User: The target is a ribosomal protein from Ecdysozoa, possibly a single domain of it: MKVCVLGDQQHCDEANTCGIPCMNADDLKKLNKNKKLIKKLAKGYDAFLASEALIKQIPRILGPGLNKAGKFPSVVSHSESLAAKVEEIRSTIKFQMKKVSAYRIIRH

The starting design is a 70-residue minibinder: MSEEARRELERKEVLEFMDAAIKAAKSEEARRELRRSKRRMLEAVRNGASKLELEYMYESAKMILEEDDQ

Predicted structure:
Amino acid sequence: MKVCVLGDQQHCDEANTCGIPCMNADDLKKLNKNKKLIKKLAKGYDAFLASEALIKQIPRILGPGLNKAGKFPSVVSHSESLAAKVEEIRSTIKFQMKKVSAYRIIRH
Amino acid sequence: MSEEARRELERKEVLEFMDAAIKAAKSEEARRELRRSKRRMLEAVRNGASKLELEYMYESAKMILEEDDQ
């Protein structure tokens, strides 16, 4: 289960500390909307997680390629733990037969 | 409190926008991609996607139309 963070500086620093793969806006811009590279990116990871500060820019940087691959990113804020959010995504995908997330129900 | 009402409103907004986008598309390839996007967006609404996540998907759909309109 591989997750990639598309992050601002704080989230990329946090991802590096936790050993989670990450790319910042400059890394994404280097792909230069190359359809082959963006398809390779989409295939390289099972899910994506984007900083709240960056998520609005990503469609214009990458084009529609992540959405076409069915892998649009989930959002993370600075008020959330990056590692906890990644683990939430991993757990949800592992049990795809049902859509219920026990975490959300328990918190309320 | 009215999570079900909010999701129903979001669902109606997705249907309205995506059906208009599919109608506006000029190529069959763009229509196929927009139909797939519509299905994923409806699933995202059902699964509780945030406003920002839905905005990402709306923007991606607009870009499919922009590429189609060359």

Where do they meet?

Advisor: The binder's third helix lies across target I55, I58, P59, P64, F72 and P73, with target lysines and R60 around the edge. Its second helix reaches target N67 and K68. Nothing here has been made or assayed, so structures and binding effects alike are predictions. Each design alters the working design, the best so far, and only improvements carry forward.

User: Does the Y56->W variant hold on to the target more tightly?

Advisor: Seemingly not; its predicted grip loosens greatly. Binder Y56 nestles among target I55, I58, P59, F72 and P73. With tryptophan in this design, no reliable pose emerges, so there are no new contacts to explain the loss.

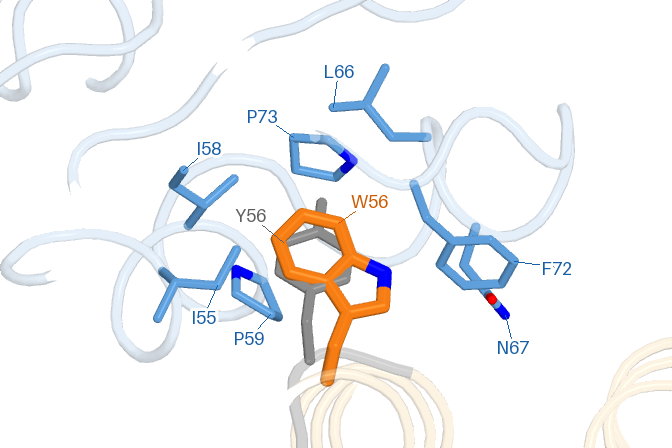
Y56->W by target I55, I58, P59 and F72, with the old side chain gray, the new orange and target residues blue. These views use one predicted model apiece and draw its polar contacts as dashes; only those that persist from model to model count as bonds in the text.

User: Classify E53->V/E59->Y as affinity-enhancing, affinity-reducing or neutral.

Advisor: Affinity-reducing, by prediction. Binder E53 hydrogen-bonds to the backbone of target V75, whereas valine only rests against target F72. Binder Y59 still touches target P59 and R60, but the salt bridges from binder E59 and E66 to that arginine disappear. Either substitution could be responsible.

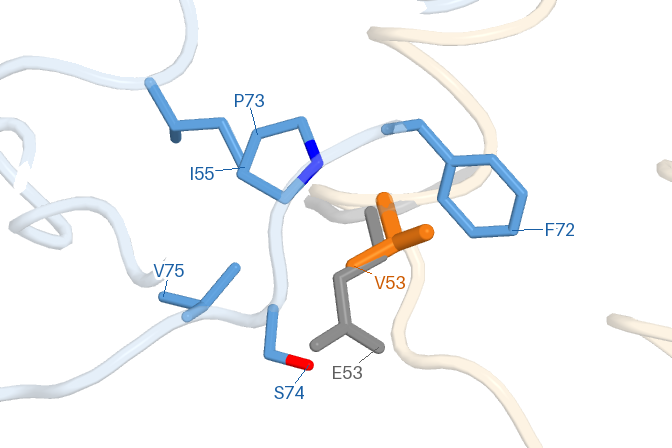
E53->V near target F72, S74 and V75.

User: Does I64->W make this binder stickier?

Advisor: No, it is modelled as far less sticky. Binder I64 sits against target P64 and K68. The variant has no trustworthy pose; perhaps the rigid, bulky ring does not fit there.

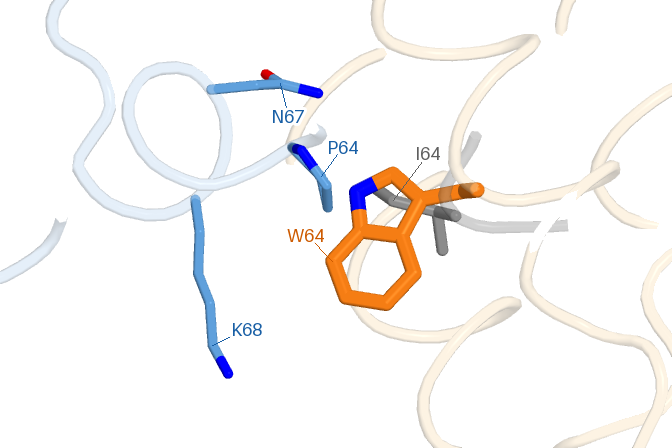
I64->W near target P64, N67 and K68.

User: Does A61->T/M63->E tighten the hold?

Advisor: Seemingly yes, in the prediction. Binder E63 keeps methionine's contacts with target P59, G63 and P64 and adds a salt bridge to target K33. Binder position 61 only grazes target N67 before and after. The new charge pair is a plausible cause, though neighboring contacts also shift and neither substitution is isolated. Both enter the working design.

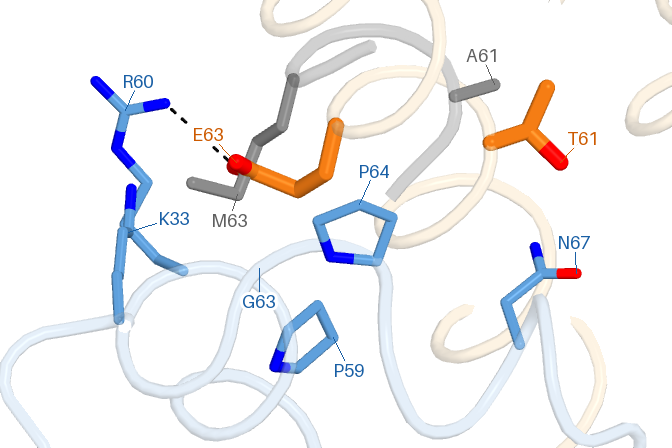
A61->T/M63->E near target K33, P59, P64 and N67.

User: How would you classify Y56->M?

Advisor: Strongly affinity-reducing, as computed, with no dependable pose. A flexible methionine probably cannot replace the broad ring that binder Y56 sets between the target's isoleucines, prolines and F72.

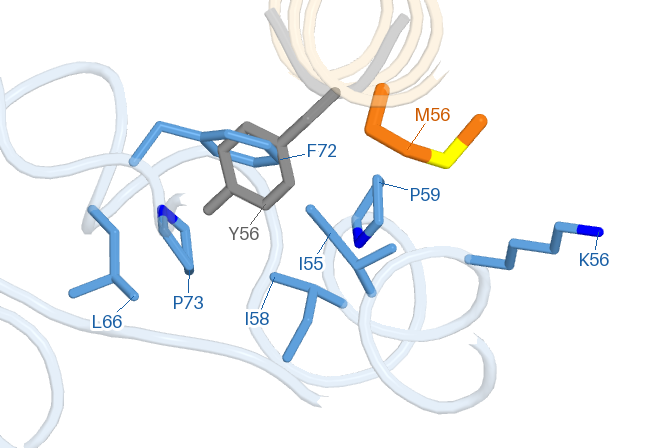
Y56->M near target I55, I58, P59 and F72.

User: Is the binder stickier with A49->G?

Advisor: No, less sticky in the model. This binder loop position makes no lasting target contact with either residue, so contacts offer no explanation. Glycine may loosen the loop leading into the third helix.

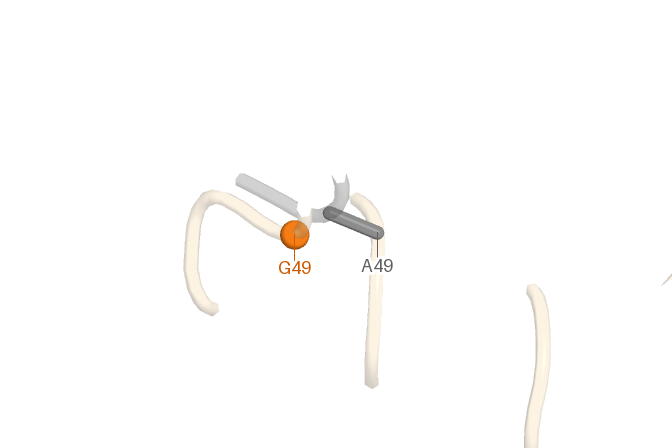
A49->G, with no target residue close enough to draw.

User: Does the T61->V/E67->G variant grip more tightly?

Advisor: Seemingly not; the computed grip weakens sharply. Binder V61 brushes target N67 much as threonine does. Binder E67 forms salt bridges with target K35 and K68, and glycine loses both while also being poor in helices. That is the likelier cause, although this pair cannot establish it.

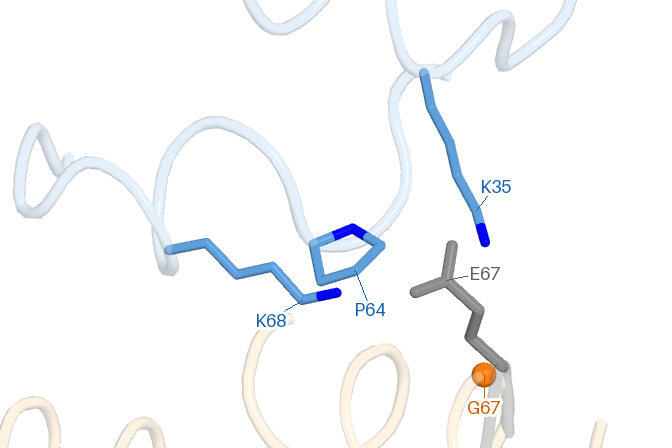
E67->G near target K35, P64 and K68.

User: Which class does E43->F fall into?

Advisor: Neutral, by prediction. Binder E43, on the second helix, hardly reaches target V100. Phenylalanine leans on target Q96, but this contact outside the main site apparently adds little. The working design keeps E43.

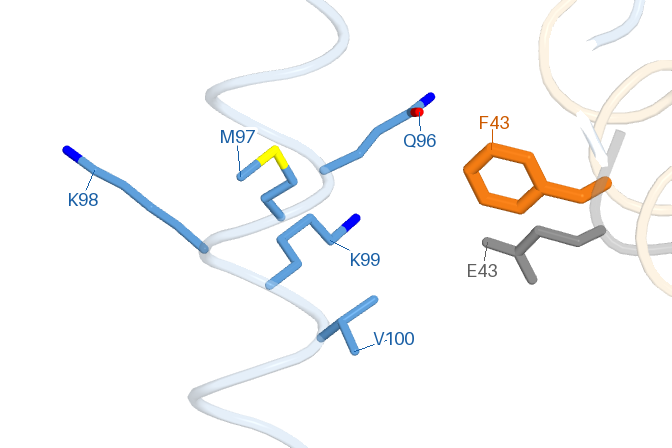
E43->F near target Q96 and V100.

User: Does E33->R/E66->Y make it stickier?

Advisor: No, it is predicted to be much less sticky. Binder E33 lies against target K68, and binder E66 skims target R60. Removing two acids and adding an arginine beside positive residues could be unfavorable, but without a credible pose that remains a guess.

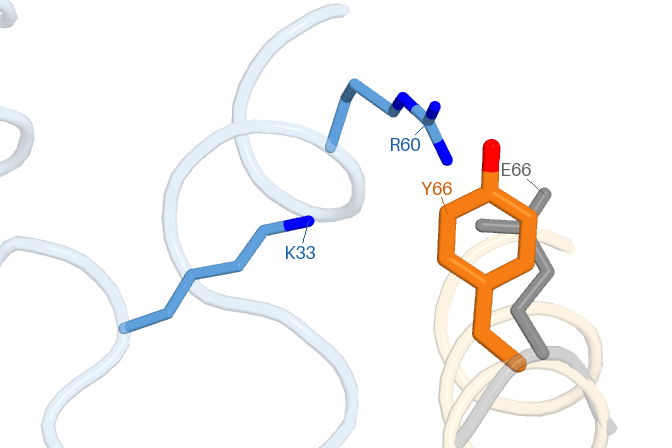
E66->Y near target K33 and R60, with the variant laid onto the earlier design's pose.

User: Does R7->Q/S60->T strengthen the hold?

Advisor: Seemingly not; the modelled hold is far weaker. Binder position 7 stays clear of the target. Binder S60 hydrogen-bonds to target N67, while threonine presses on target P64 and N67 without that bond. The pose shifts, and binder R40 leaves target F72. The extra methyl may crowd this spot, though a role for R7->Q is not excluded.

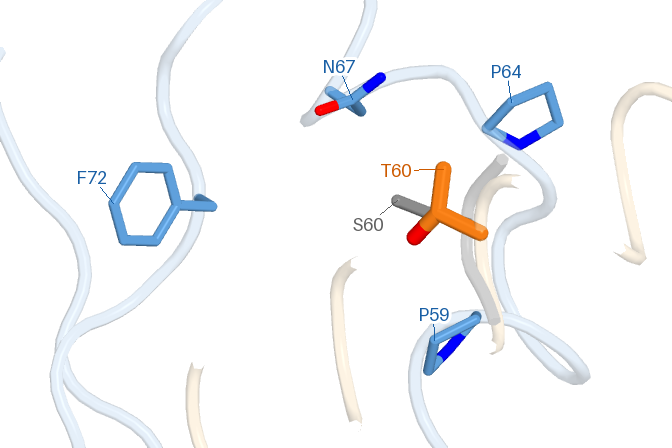
S60->T near target P59, P64, N67 and F72.

User: Classify E33->D.

Advisor: Affinity-enhancing, as predicted. Both acids lie against target K68. Elsewhere, binder M41 gains contact with target F72 and binder I64 with target K68, while binder R40 loses its hydrogen bond to the target N67 backbone. The shorter side chain may let the helices settle more closely. D33 joins the working design.

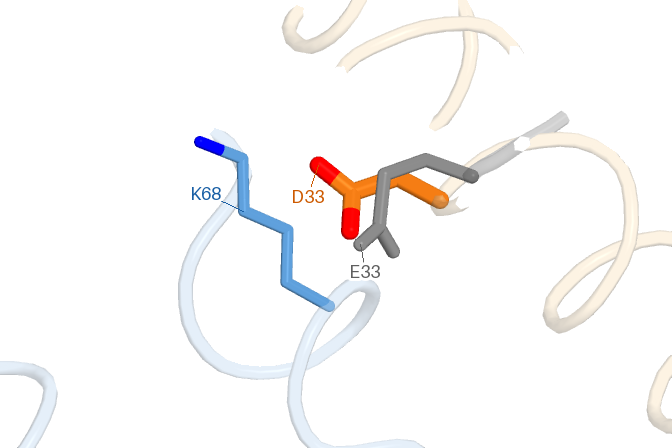
E33->D beside target K68.

User: Is E67->A any stickier?

Advisor: No, far less sticky by prediction. Alanine gives up binder E67's salt bridges to target K35 and K68, and a new one from binder D33 to target K68 does not compensate. Since alanine suits helices, the loss points to the missing acidic side chain.

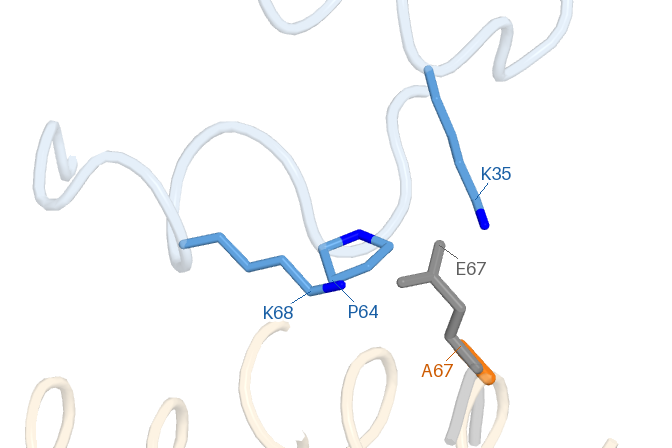
E67->A near target K35, P64 and K68.

User: Does the E63->A variant hold on more firmly?

Advisor: Seemingly not; its predicted grip loosens. Binder A63 still touches target G63 and P64, but loses the salt bridge to target K33 and the contact with target P59. Both charge and reach probably matter here.

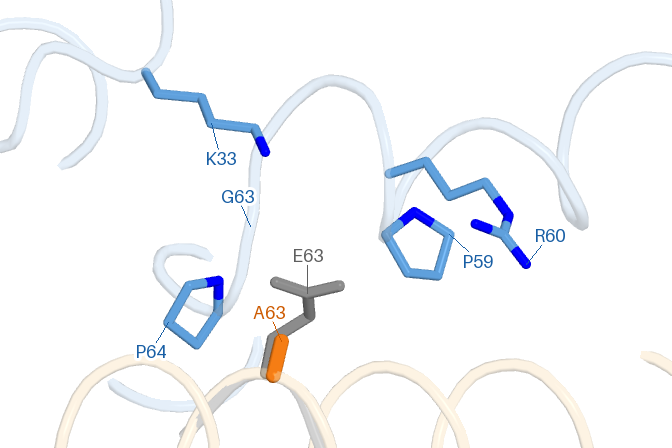
E63->A near target K33, P59, G63 and P64.

User: How does Y56->W classify in the present working design?

Advisor: Affinity-enhancing, in the model. Binder W56 keeps all of tyrosine's contacts and extends to target L66 and N67, so the larger ring appears to fill the hollow better. Binder E55 also gains a salt bridge to target K56. The same substitution fares badly in the starting design, which lacks D33, T61 and E63, so its value seems to depend on its surroundings. W56 carries forward.

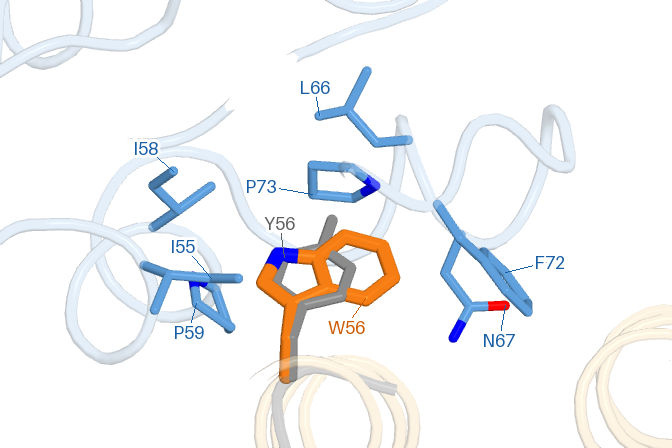
Y56->W near target I55, P59, L66, N67 and F72.

User: Does N47->Q/I64->M add stickiness?

Advisor: No, it is computed to be about equally sticky, so neither is kept. Binder position 47 stays off the target. Binder M64 retains isoleucine's contacts with target P64 and K68 and adds target N67, suggesting that a flexible nonpolar chain can do the same job.

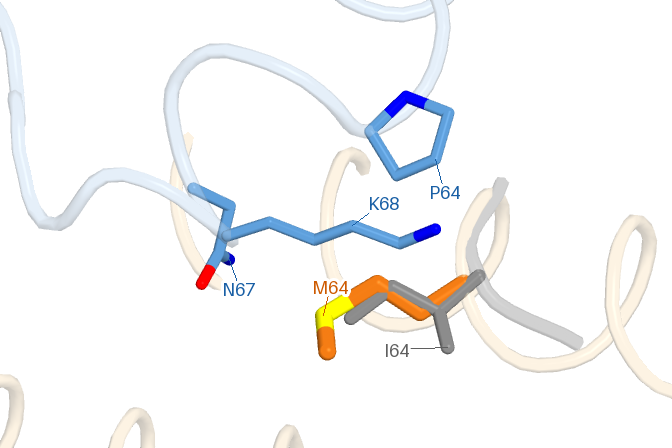
I64->M near target P64, N67 and K68.

User: Does E66->I/D69->A give a tighter grip?

Advisor: Seemingly not; the predicted grip stays similar, and the working design stands. Binder position 69 has no stable target contact either way. Binder E66 and E63 both lose salt bridges to target R60, which suggests those pairings are dispensable.

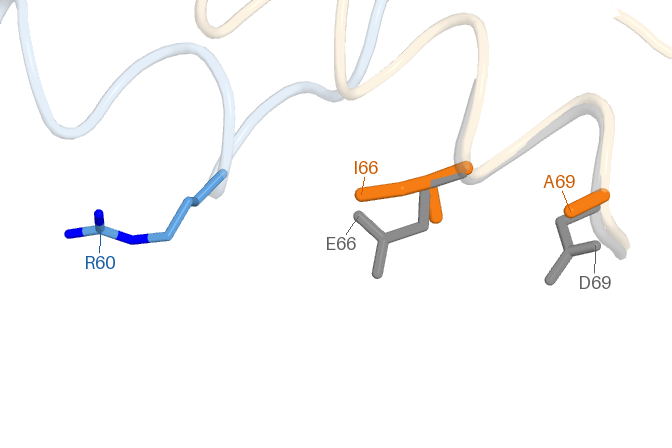
E66->I/D69->A near target R60.

User: Classify E53->L.

Advisor: Affinity-reducing, as modelled. Binder E53 lies along target S74 and V75 and hydrogen-bonds to the V75 backbone. Leucine cannot make that bond and only skims target F72 and P73. Binder E67 also loses its salt bridge to target K35. Together with the earlier valine design, this suggests that the exposed strand wants a polar partner.

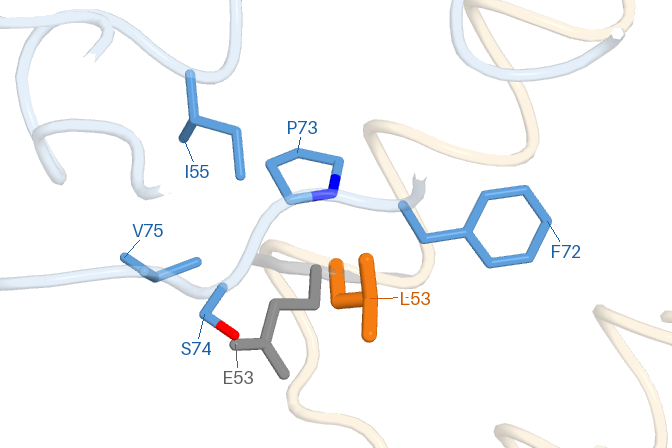
E53->L near target F72, P73, S74 and V75.

User: Does I64->A make the binder stickier?

Advisor: No, much less sticky in the prediction. Binder A64 touches target P64 but no longer target K68. Binder S37 loses its hydrogen bond to target N67, and binder R40 and M41 leave target F72, although R40 gains hydrogen bonds to the target backbone. Alanine seems too small to support the surrounding fit.

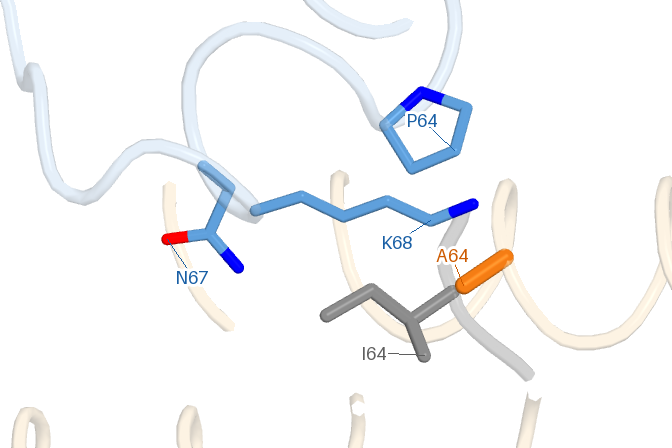
I64->A near target P64, N67 and K68.

User: Does the D33->Y variant hold on more tightly?

Advisor: Seemingly not; its computed grip is much the same. Either residue rests against target K68, so a negative charge at binder position 33 appears optional. D33 stays.

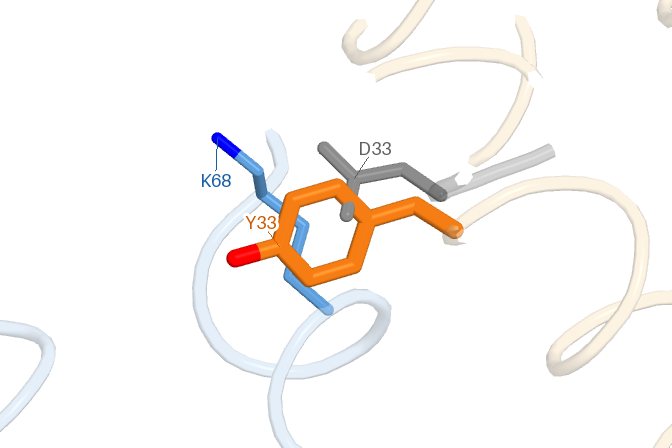
D33->Y beside target K68.

User: Which design is best overall?

Advisor: The one carrying E33->D/Y56->W/A61->T/M63->E, which has a confidently modelled interface and is predicted to bind far better than the start: MSEEARRELERKEVLEFMDAAIKAAKSEEARRDLRRSKRRMLEAVRNGASKLELEWMYESTKEILEEDDQ

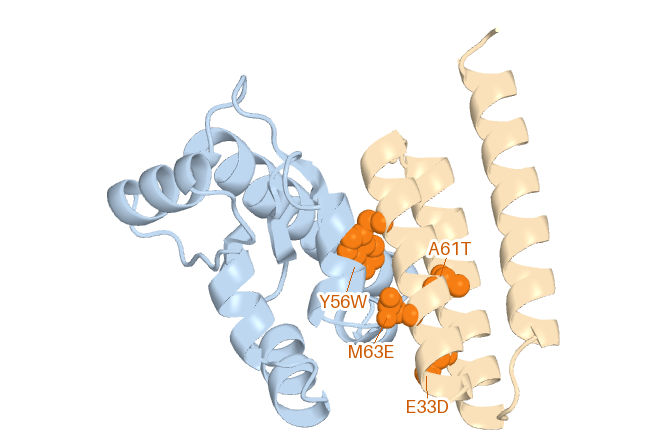
The whole final complex, with the target pale blue, the binder pale orange and side chains that differ from the start as orange spheres.

User: What does this target want from a binder?

Advisor: The predictions favor an aromatic ring at binder position 56, in the hollow formed by target I55, I58, P59 and F72. Tryptophan does best there, but only in the later background. Binder position 64 needs a medium-sized nonpolar chain, isoleucine or methionine, against target P64 and K68.

Around that core, they favor glutamates at binder position 67 for target K35 and K68, at 63 for target K33, and at 53 for the target V75 backbone. Serine at binder position 60 appears to suit target N67, though that evidence comes from a paired substitution. Extra contact at binder position 43 and salt bridges to target R60 seem to matter little.

On the binder, the predictions argue against trimming E63 or E67, a nonpolar residue at 53, methionine at 56, alanine or tryptophan at 64, and glycine at loop position 49.